# Side-chain replacements in a minibinder against a Thermodesulfobacteriota cytotoxin

The target is a cytotoxin from Thermodesulfobacteriota.

Target sequence: MDSKRTKAFKSLFNNLPDNIKESARKQYKVFLENQSHPSLRRKQVGSTRNNRFKVYEVTICMGYRATYFRDEDVYVWFWIGTHDSFDKRY

Starting binder: MDDFDDEDFEDLDVEDVKFSSPEAQEFAEALDEFYDIAQSLGDDELFELYLKVANAYNRAVEEGYSPAEYFLLIYYLLLLRDEIRRRRRAAH

Modelled complex:
């Protein structure tokens, strides 16, 4: 597993409250052991028409999610933050 | 106290990383470019961009566009929302 982070992800993570950062650290350790661990609630949130490019979301804690995409063994984390209904309306 | 940061991850340099999937390459480049654009905008332009992307997203969903297209718009909106919220917190 080759994990990379975008500039946006680095900034978003660094601006999280300390307790949320700790939750993210715990969930990332879980992810490293087992990407399918139930506590991650991992789900595919997007893909191309040919299904060769896929984007996944994992749960950090209540109200917080993180997203990555995978290309072979490269995992690119590109967003972490709050999941609230405001975003879905706009 | 070290964690989910520099020790656990490499920073993505989109110019150095070659993805096997053209879609992955395009997505990574789009997000990186969009982040830079959002960071360069003033508050009014940032909010205006958010409204334009939100309208494009709503139209794409309503018209049944390809998931790949409005999926990217979702992450554009999330990035813009988070930056708008960050700037408003810094102002108060």
């Amino acid at each position: 597993m080759d994990s990379k982070r975008t500039k946006a992800f680095k900034s978003l993570f660094n601006n999280l409250p300390d307790n949320i950062k700790e939750s993210a650290r715990k969930q990332y350790k879980v992810f490293l052991e087992n990407q399918s661990h139930p506590s991650l609630r991992r789900k595919q949130v997007g893909s191309t028409r040919n299904n060769r490019f896929k984007v996944y979301e994992v749960t950090i804690c209540m109200g917080y999610r993180a997203t990555y995409f995978r290309d072979e063994d490269v995992y690119v984390w590109f967003w972490i933050g709050t999941h609230d209904s405001f975003d879905k309306r706009y | 106290m070290d964690d989910f940061d520099d020790e656990d991850f490499e920073d993505l340099d989109v110019e150095d990383v070659k993805f096997s999937s053209p879609e992955a390459q395009e997505f990574a480049e789009a997000l990186d470019e969009f982040y830079d654009i959002a960071q360069s905008l003033g508050d009014d332009e940032l909010f205006e961009l958010y409204l334009k992307v939100a309208n494009a997203y709503n139209r794409a969903v309503e018209e049944g566009y390809s998931p790949a297209e409005y999926f990217l718009l979702i992450y554009y909106l999330l990035l813009l929302r988070d930056e708008i919220r960050r700037r408003r917190r810094a102002a108060h």

All structures and binding effects here come from computation, not from measurement.

## Helix 2 and the N-terminal loop

Introduced into the binder, Tyr50→Gly gives a predicted affinity that is about the same. This helix 2 tyrosine only grazes target Phe86 and Tyr90, so little seems lost when glycine gives up those contacts. The starting sequence remains the working design.

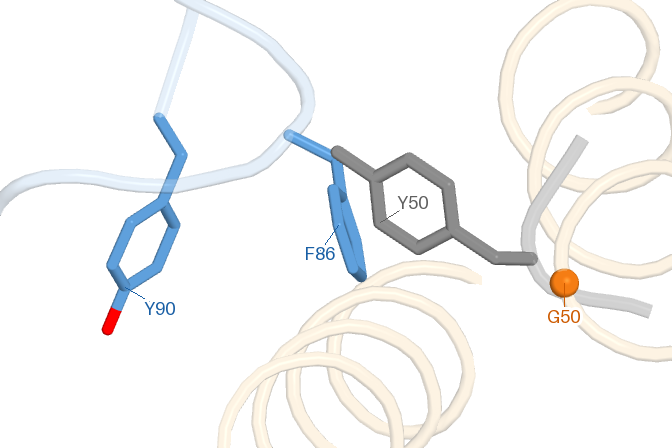
Tyr50→Gly near target Phe86 and Tyr90, with the old side chain gray, the new one orange and target residues blue. Only one of the repeated predictions is pictured each time, with dashes for its possible hydrogen bonds; the text counts only contacts that most of the models share.

Phe4→Trp/Ser20→Arg likely favors complex formation. In the binder's loop, Phe4 lies against target Phe13, Arg25 and Tyr28, whereas Trp4 just brushes Tyr28 in a shifted pose. Arg20 keeps serine's backbone hydrogen bond to target Asp71 and adds salt bridges to Asp2 and Asp73. A cation plausibly suits that acidic patch, but neither replacement can be credited alone. Both enter the working design.

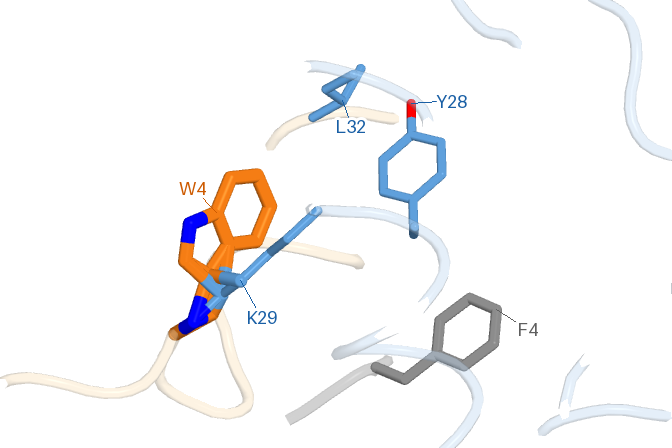
Phe4→Trp near target Tyr28, Lys29 and Leu32, with the old binder laid onto the new pose.

The next candidate, Asp6→Ser, is predicted to match the working design and is not kept. Binder Asp6 has only a marginal contact with target Arg25, and serine finds no steady partner.

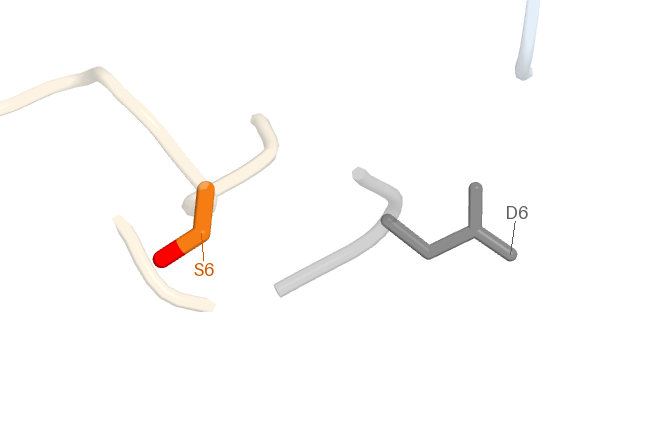
Asp6→Ser, with the old binder laid onto the new pose and no target residue close enough to draw.

## Contacts along helices 1 and 3

With Ala28→Thr, predicted affinity is compromised. This helix 1 alanine sits just within reach of target Thr6, and threonine also skims Phe69 and Val76. These light contacts explain little, though a β-branched residue may sit poorly in the helix. Alanine stays.

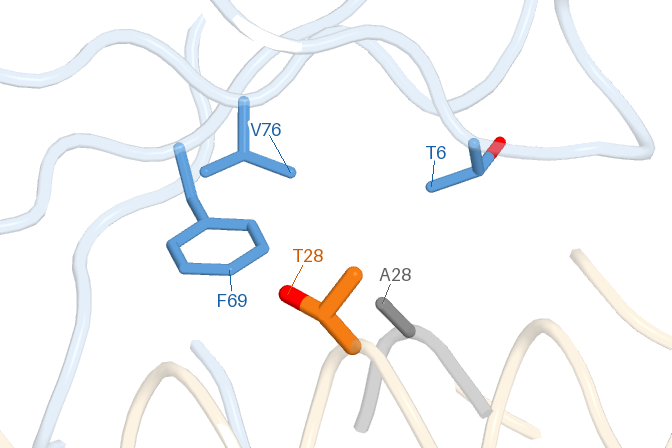
Ala28→Thr beside target Thr6, Phe69 and Val76.

Asp6→Ala/Arg20→Lys likely leaves complex formation unaffected and is set aside. Ala6 still grazes target Arg25. Lys20 keeps the backbone bond to target Asp71 and the packing against Asp71, Glu72 and Val74, but loses both salt bridges, which suggests that those bridges are dispensable.

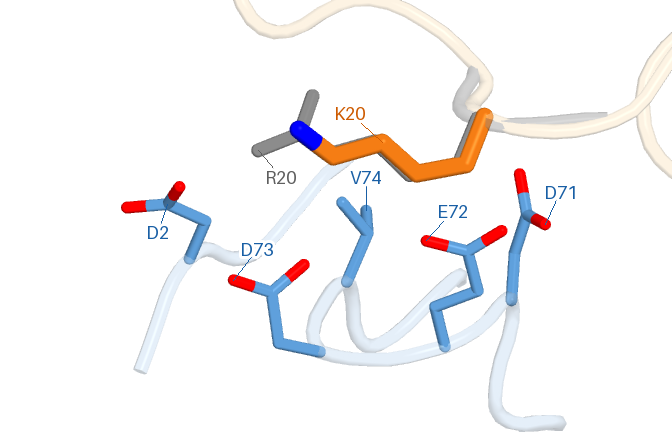
Arg20→Lys among target Asp2, Asp71, Glu72, Asp73 and Val74.

Arg81→Tyr/Arg85→Ala is a predicted regression from the working design. Both helix 3 arginines hydrogen-bond to target Thr82, and Arg85 pairs with target Asp84. Tyr81 merely brushes target Ser85, and Ala85 holds nothing. Losing this polar network probably accounts for the decline, and both arginines stay.

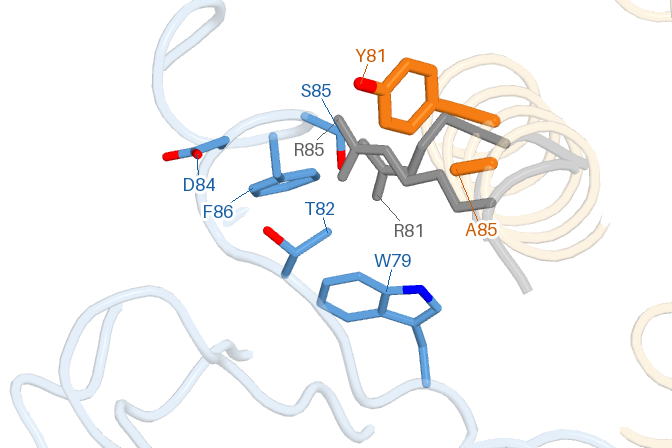
Arg81→Tyr/Arg85→Ala near target Thr82, Asp84 and Ser85.

Ile74→Tyr conserves the modelled affinity and is not adopted. Either side chain rests on target Phe86 from helix 3, so the ring and hydroxyl appear to add nothing to isoleucine's nonpolar contact.

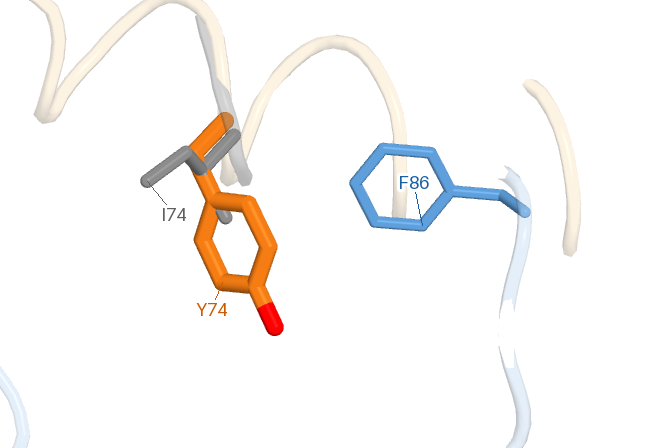
Ile74→Tyr against target Phe86.

Phe9→Gln/Tyr75→Thr likely disfavors complex formation. Binder Phe9 covers target Arg5, Phe13 and Tyr28, all of which glutamine releases. On helix 3, Tyr75 spans target Thr67, Phe78 and Trp79, while the shorter threonine reaches only Phe78. Lost aromatic packing is a reasonable explanation, and the pair is dropped.

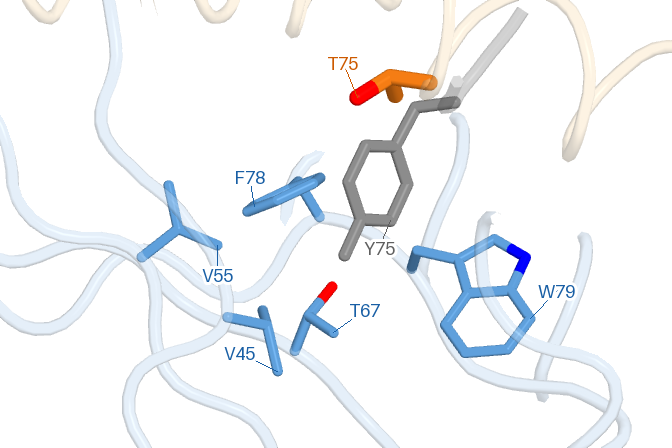
Tyr75→Thr near target Thr67, Phe78 and Trp79.

For Phe9→Val/Arg81→Ala, the prediction is no real change, and the working design stands. Val9 loses phenylalanine's packing, and Ala81 loses the bonds to target Thr82. That tolerance points toward binder Tyr75 and Arg85 as the costlier losses in the earlier pairs, although the different substitutes at positions 9 and 81 leave this uncertain.

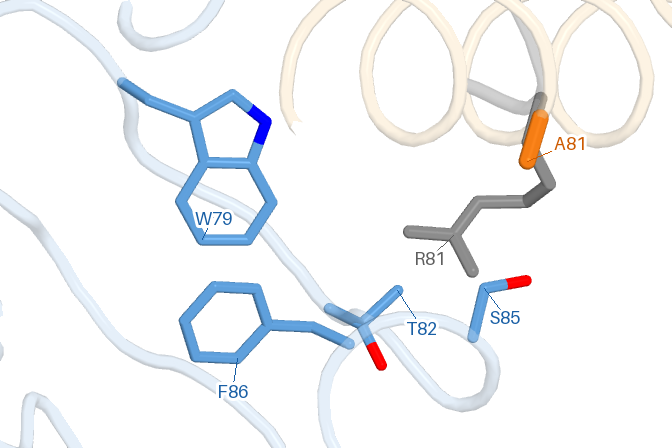
Arg81→Ala near target Trp79, Thr82, Ser85 and Phe86.

Introducing Asp32→Asn lowers the predicted affinity. From helix 1, aspartate hydrogen-bonds to the backbone of target Lys7 and Ala8. Asparagine makes only glancing contact with target Thr6 and Lys7, and the pose shifts. A target helix begins here, and its exposed backbone NH groups probably prefer a carboxylate to a neutral amide. Asp32 is retained.

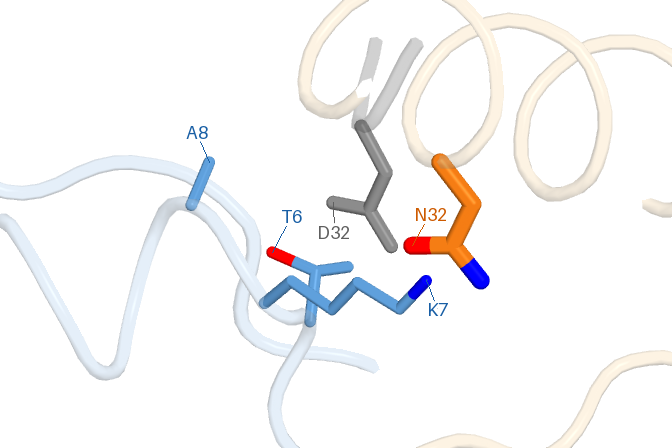
Asp32→Asn beside target Thr6, Lys7 and Ala8.

## The target's Gly46–Val55 segment and Arg25

Phe71→Met likely favors complex formation and joins the working design. The helix 3 phenylalanine contacts target Ser47, Thr48, Val55 and Phe78, while methionine settles against Gly46, Ser47 and Val55. A flexible chain may follow this strand more comfortably than a rigid ring, though the contacts alone do not show why it wins.

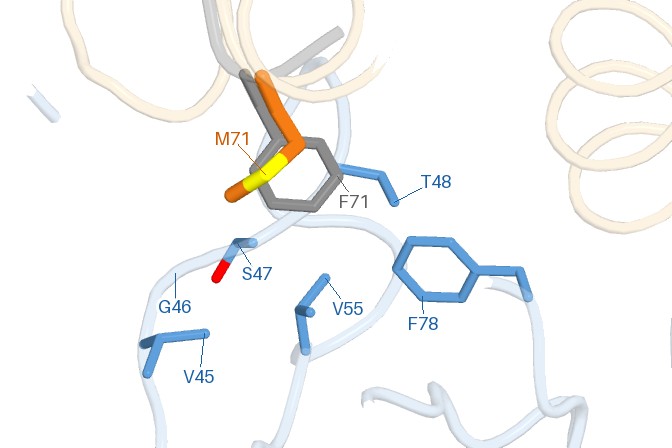
Phe71→Met near target Gly46, Ser47, Thr48, Val55 and Phe78.

Glu23→Leu comes out as a large predicted regression and is rejected. The helix 1 glutamate leans on target Phe53. Leucine keeps that contact and adds target Thr48, yet the pose shifts and binder Val17 loses its backbone bond to target Lys4. Local packing does not explain the drop; the polar target loop carrying Asn50 and Arg52 may prefer an acidic neighbor.

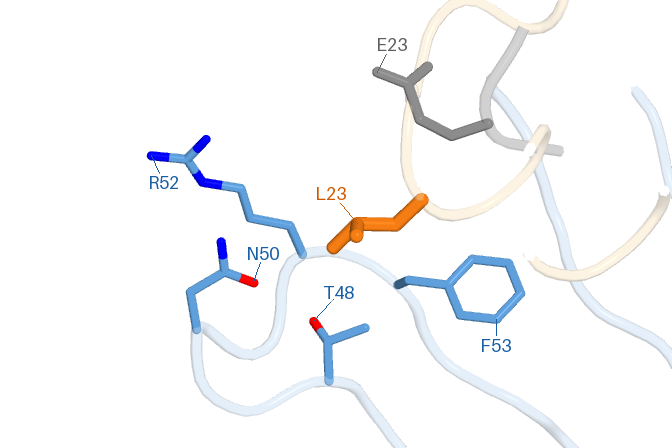
Glu23→Leu near target Thr48, Asn50, Arg52 and Phe53.

With Asp5→Ser/Glu10→Gly in the binder's loop, computed affinity is conserved. Ser5 gives up a salt bridge to target Arg25, apparently at little cost, and position 10 has no steady partner before or after. Neither replacement is carried forward.

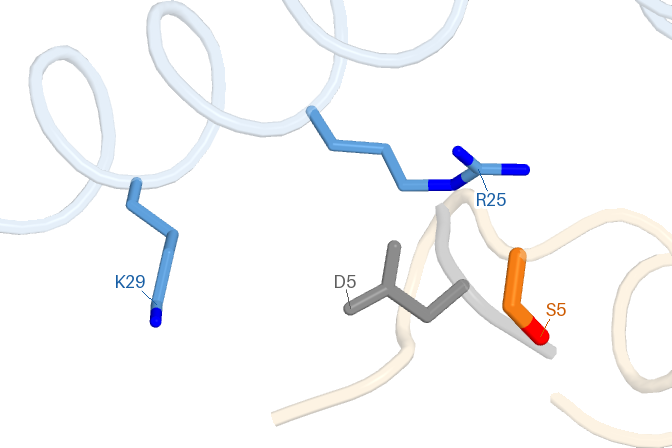
Asp5→Ser near target Arg25 and Lys29.

Ala68→Phe likely promotes complex formation and is kept. On helix 3, alanine touches target Ser47 and shares a backbone hydrogen bond with Arg49. Phenylalanine instead lies against target Thr48 and Phe53, plausibly burying more nonpolar surface. The pose also shifts, giving binder Glu10 a salt bridge to target Lys4 and a backbone bond to Arg5, so the gain need not be purely local.

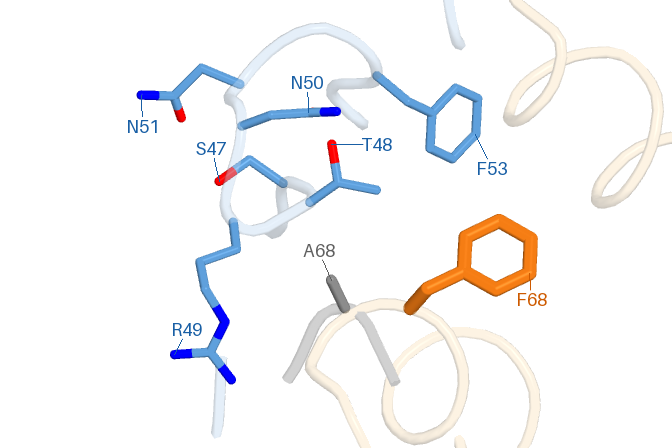
Ala68→Phe near target Ser47, Thr48, Arg49 and Phe53.

## The target's N-terminal region and Phe69 strand

Glu10→Arg is predicted to tie with the working design, which keeps glutamate. Glu10 pairs with target Lys4 but sits near the like-charged Asp2. Arginine pairs with that aspartate instead, and both residues bond to the backbone of target Arg5. Either charge seems able to find a partner here.

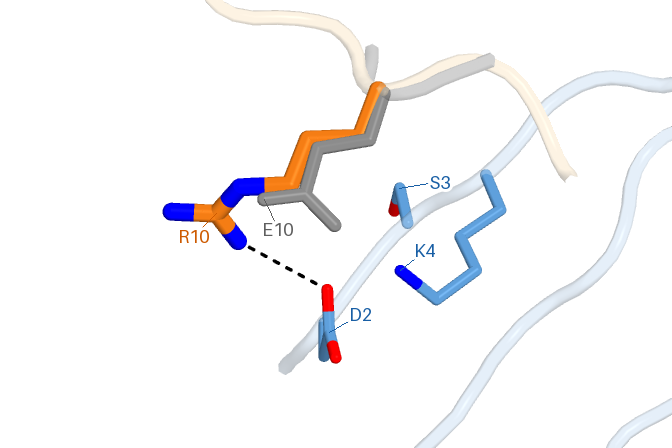
Glu10→Arg beside target Asp2, Ser3 and Lys4.

Glu10→Leu/Tyr35→Glu severely compromises predicted affinity and is discarded. Leu10 makes no lasting contact, and binder Leu12 also loses its backbone bond to target Arg5. On helix 1, Tyr35 lies across target Lys7, Ala8 and Ser11, whereas Glu35 touches Ala8 and hydrogen-bonds to Ser11. The loosened loop, the missing ring or both could be responsible.

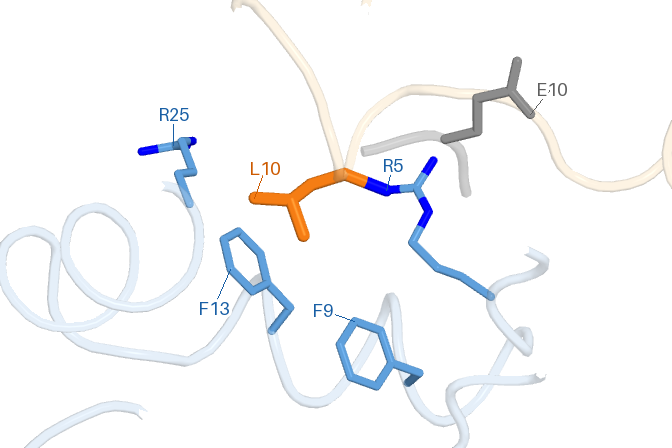
Glu10→Leu with target Arg5, Phe9, Phe13 and Arg25, the old binder laid onto the new pose.

Asp6→Ser, tried on the present working design, likely favors complex formation and is adopted. Aspartate only skims target Arg5 and Arg25, while serine makes a backbone hydrogen bond to Arg5, and binder Trp4 gains packing against target Ala66. The same replacement was neutral earlier, so its value probably depends on how the loop is seated.

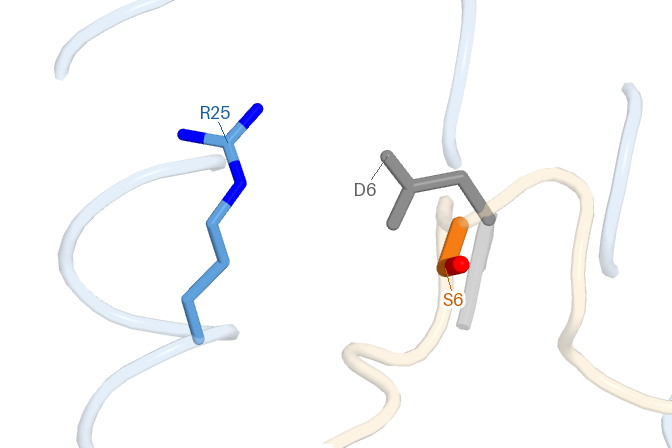
Asp6→Ser near target Arg25.

Ala24→Pro/Tyr35→Ser is a steep predicted step back and is not kept. Binder Ala24 nestles against target Phe53, Phe69 and Asp71, and Tyr35 against target Lys7 and Ala8. This candidate cannot be placed reliably on the target, so its contacts are unknown. Proline could distort helix 1 and serine removes a broad packing surface, but their effects cannot be separated.

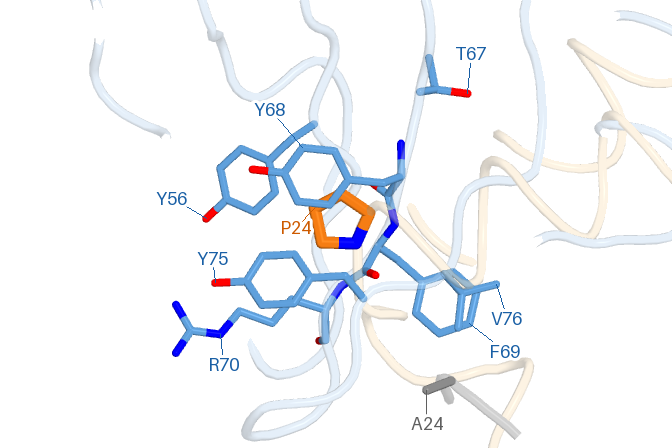
Ala24→Pro laid onto the earlier design's pose, near target Thr67, Phe69 and Val76.

Introduced alone, Glu10→Gly sharply reduces predicted affinity and is rejected. Glycine loses the salt bridge to target Lys4 and the backbone bond to Arg5, and the pose shifts. It was tolerated alongside Asp5→Ser when position 10 was unengaged. Now that this stretch pairs with the target strand, added flexibility and the missing side chain probably carry a cost.

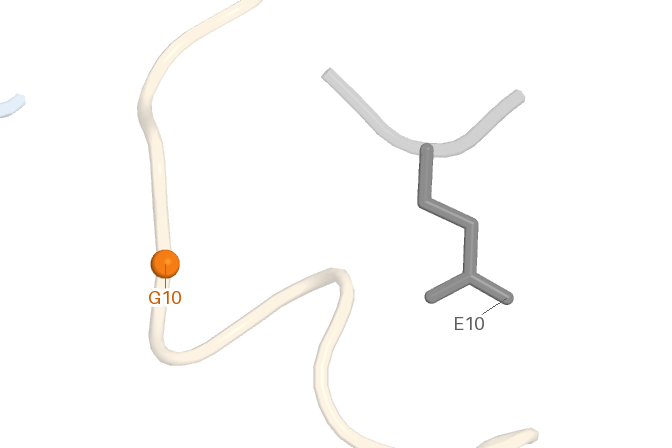
Glu10→Gly, with the old binder laid onto the new pose and no target residue near enough to draw.

## The whole interface

The best design carries Phe4→Trp/Asp6→Ser/Ser20→Arg/Ala68→Phe/Phe71→Met. It is predicted to be far better than the start, with a confidently modelled interface.

Final binder: MDDWDSEDFEDLDVEDVKFRSPEAQEFAEALDEFYDIAQSLGDDELFELYLKVANAYNRAVEEGYSPFEYMLLIYYLLLLRDEIRRRRRAAH

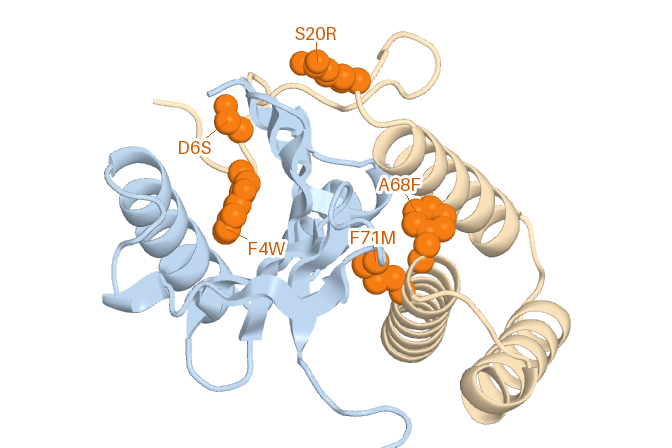
The final complex, with the target pale blue, the binder pale orange and side chains that differ from the start as orange spheres.

The predictions favor a binder loop that follows the target's N-terminal strand, with Trp4, Ser6, Glu10 and Leu12 making backbone hydrogen bonds to target Arg5. Binder Trp4 ends up among target Phe9, Phe13, Tyr28, Ile60 and Trp77, though its contribution is never isolated. Position 10 accepts a long side chain of either charge, and position 20 appears to accept arginine or lysine.

On helix 3, they favor an aromatic residue at 68 against target Phe53, methionine at 71 against target Val55, and probably Tyr75 over target Phe78 and Trp79, with Arg85 reaching target Thr82 and Asp84. On helix 1, they favor acidic residues at 23 and 32 and a small alanine at 28.

The binder replacements to avoid are leucine at 23, threonine at 28, asparagine at 32, and glycine at 10 once the loop is engaged. Ala24 and Tyr35 are also best retained, though the evidence for them comes only from paired replacements.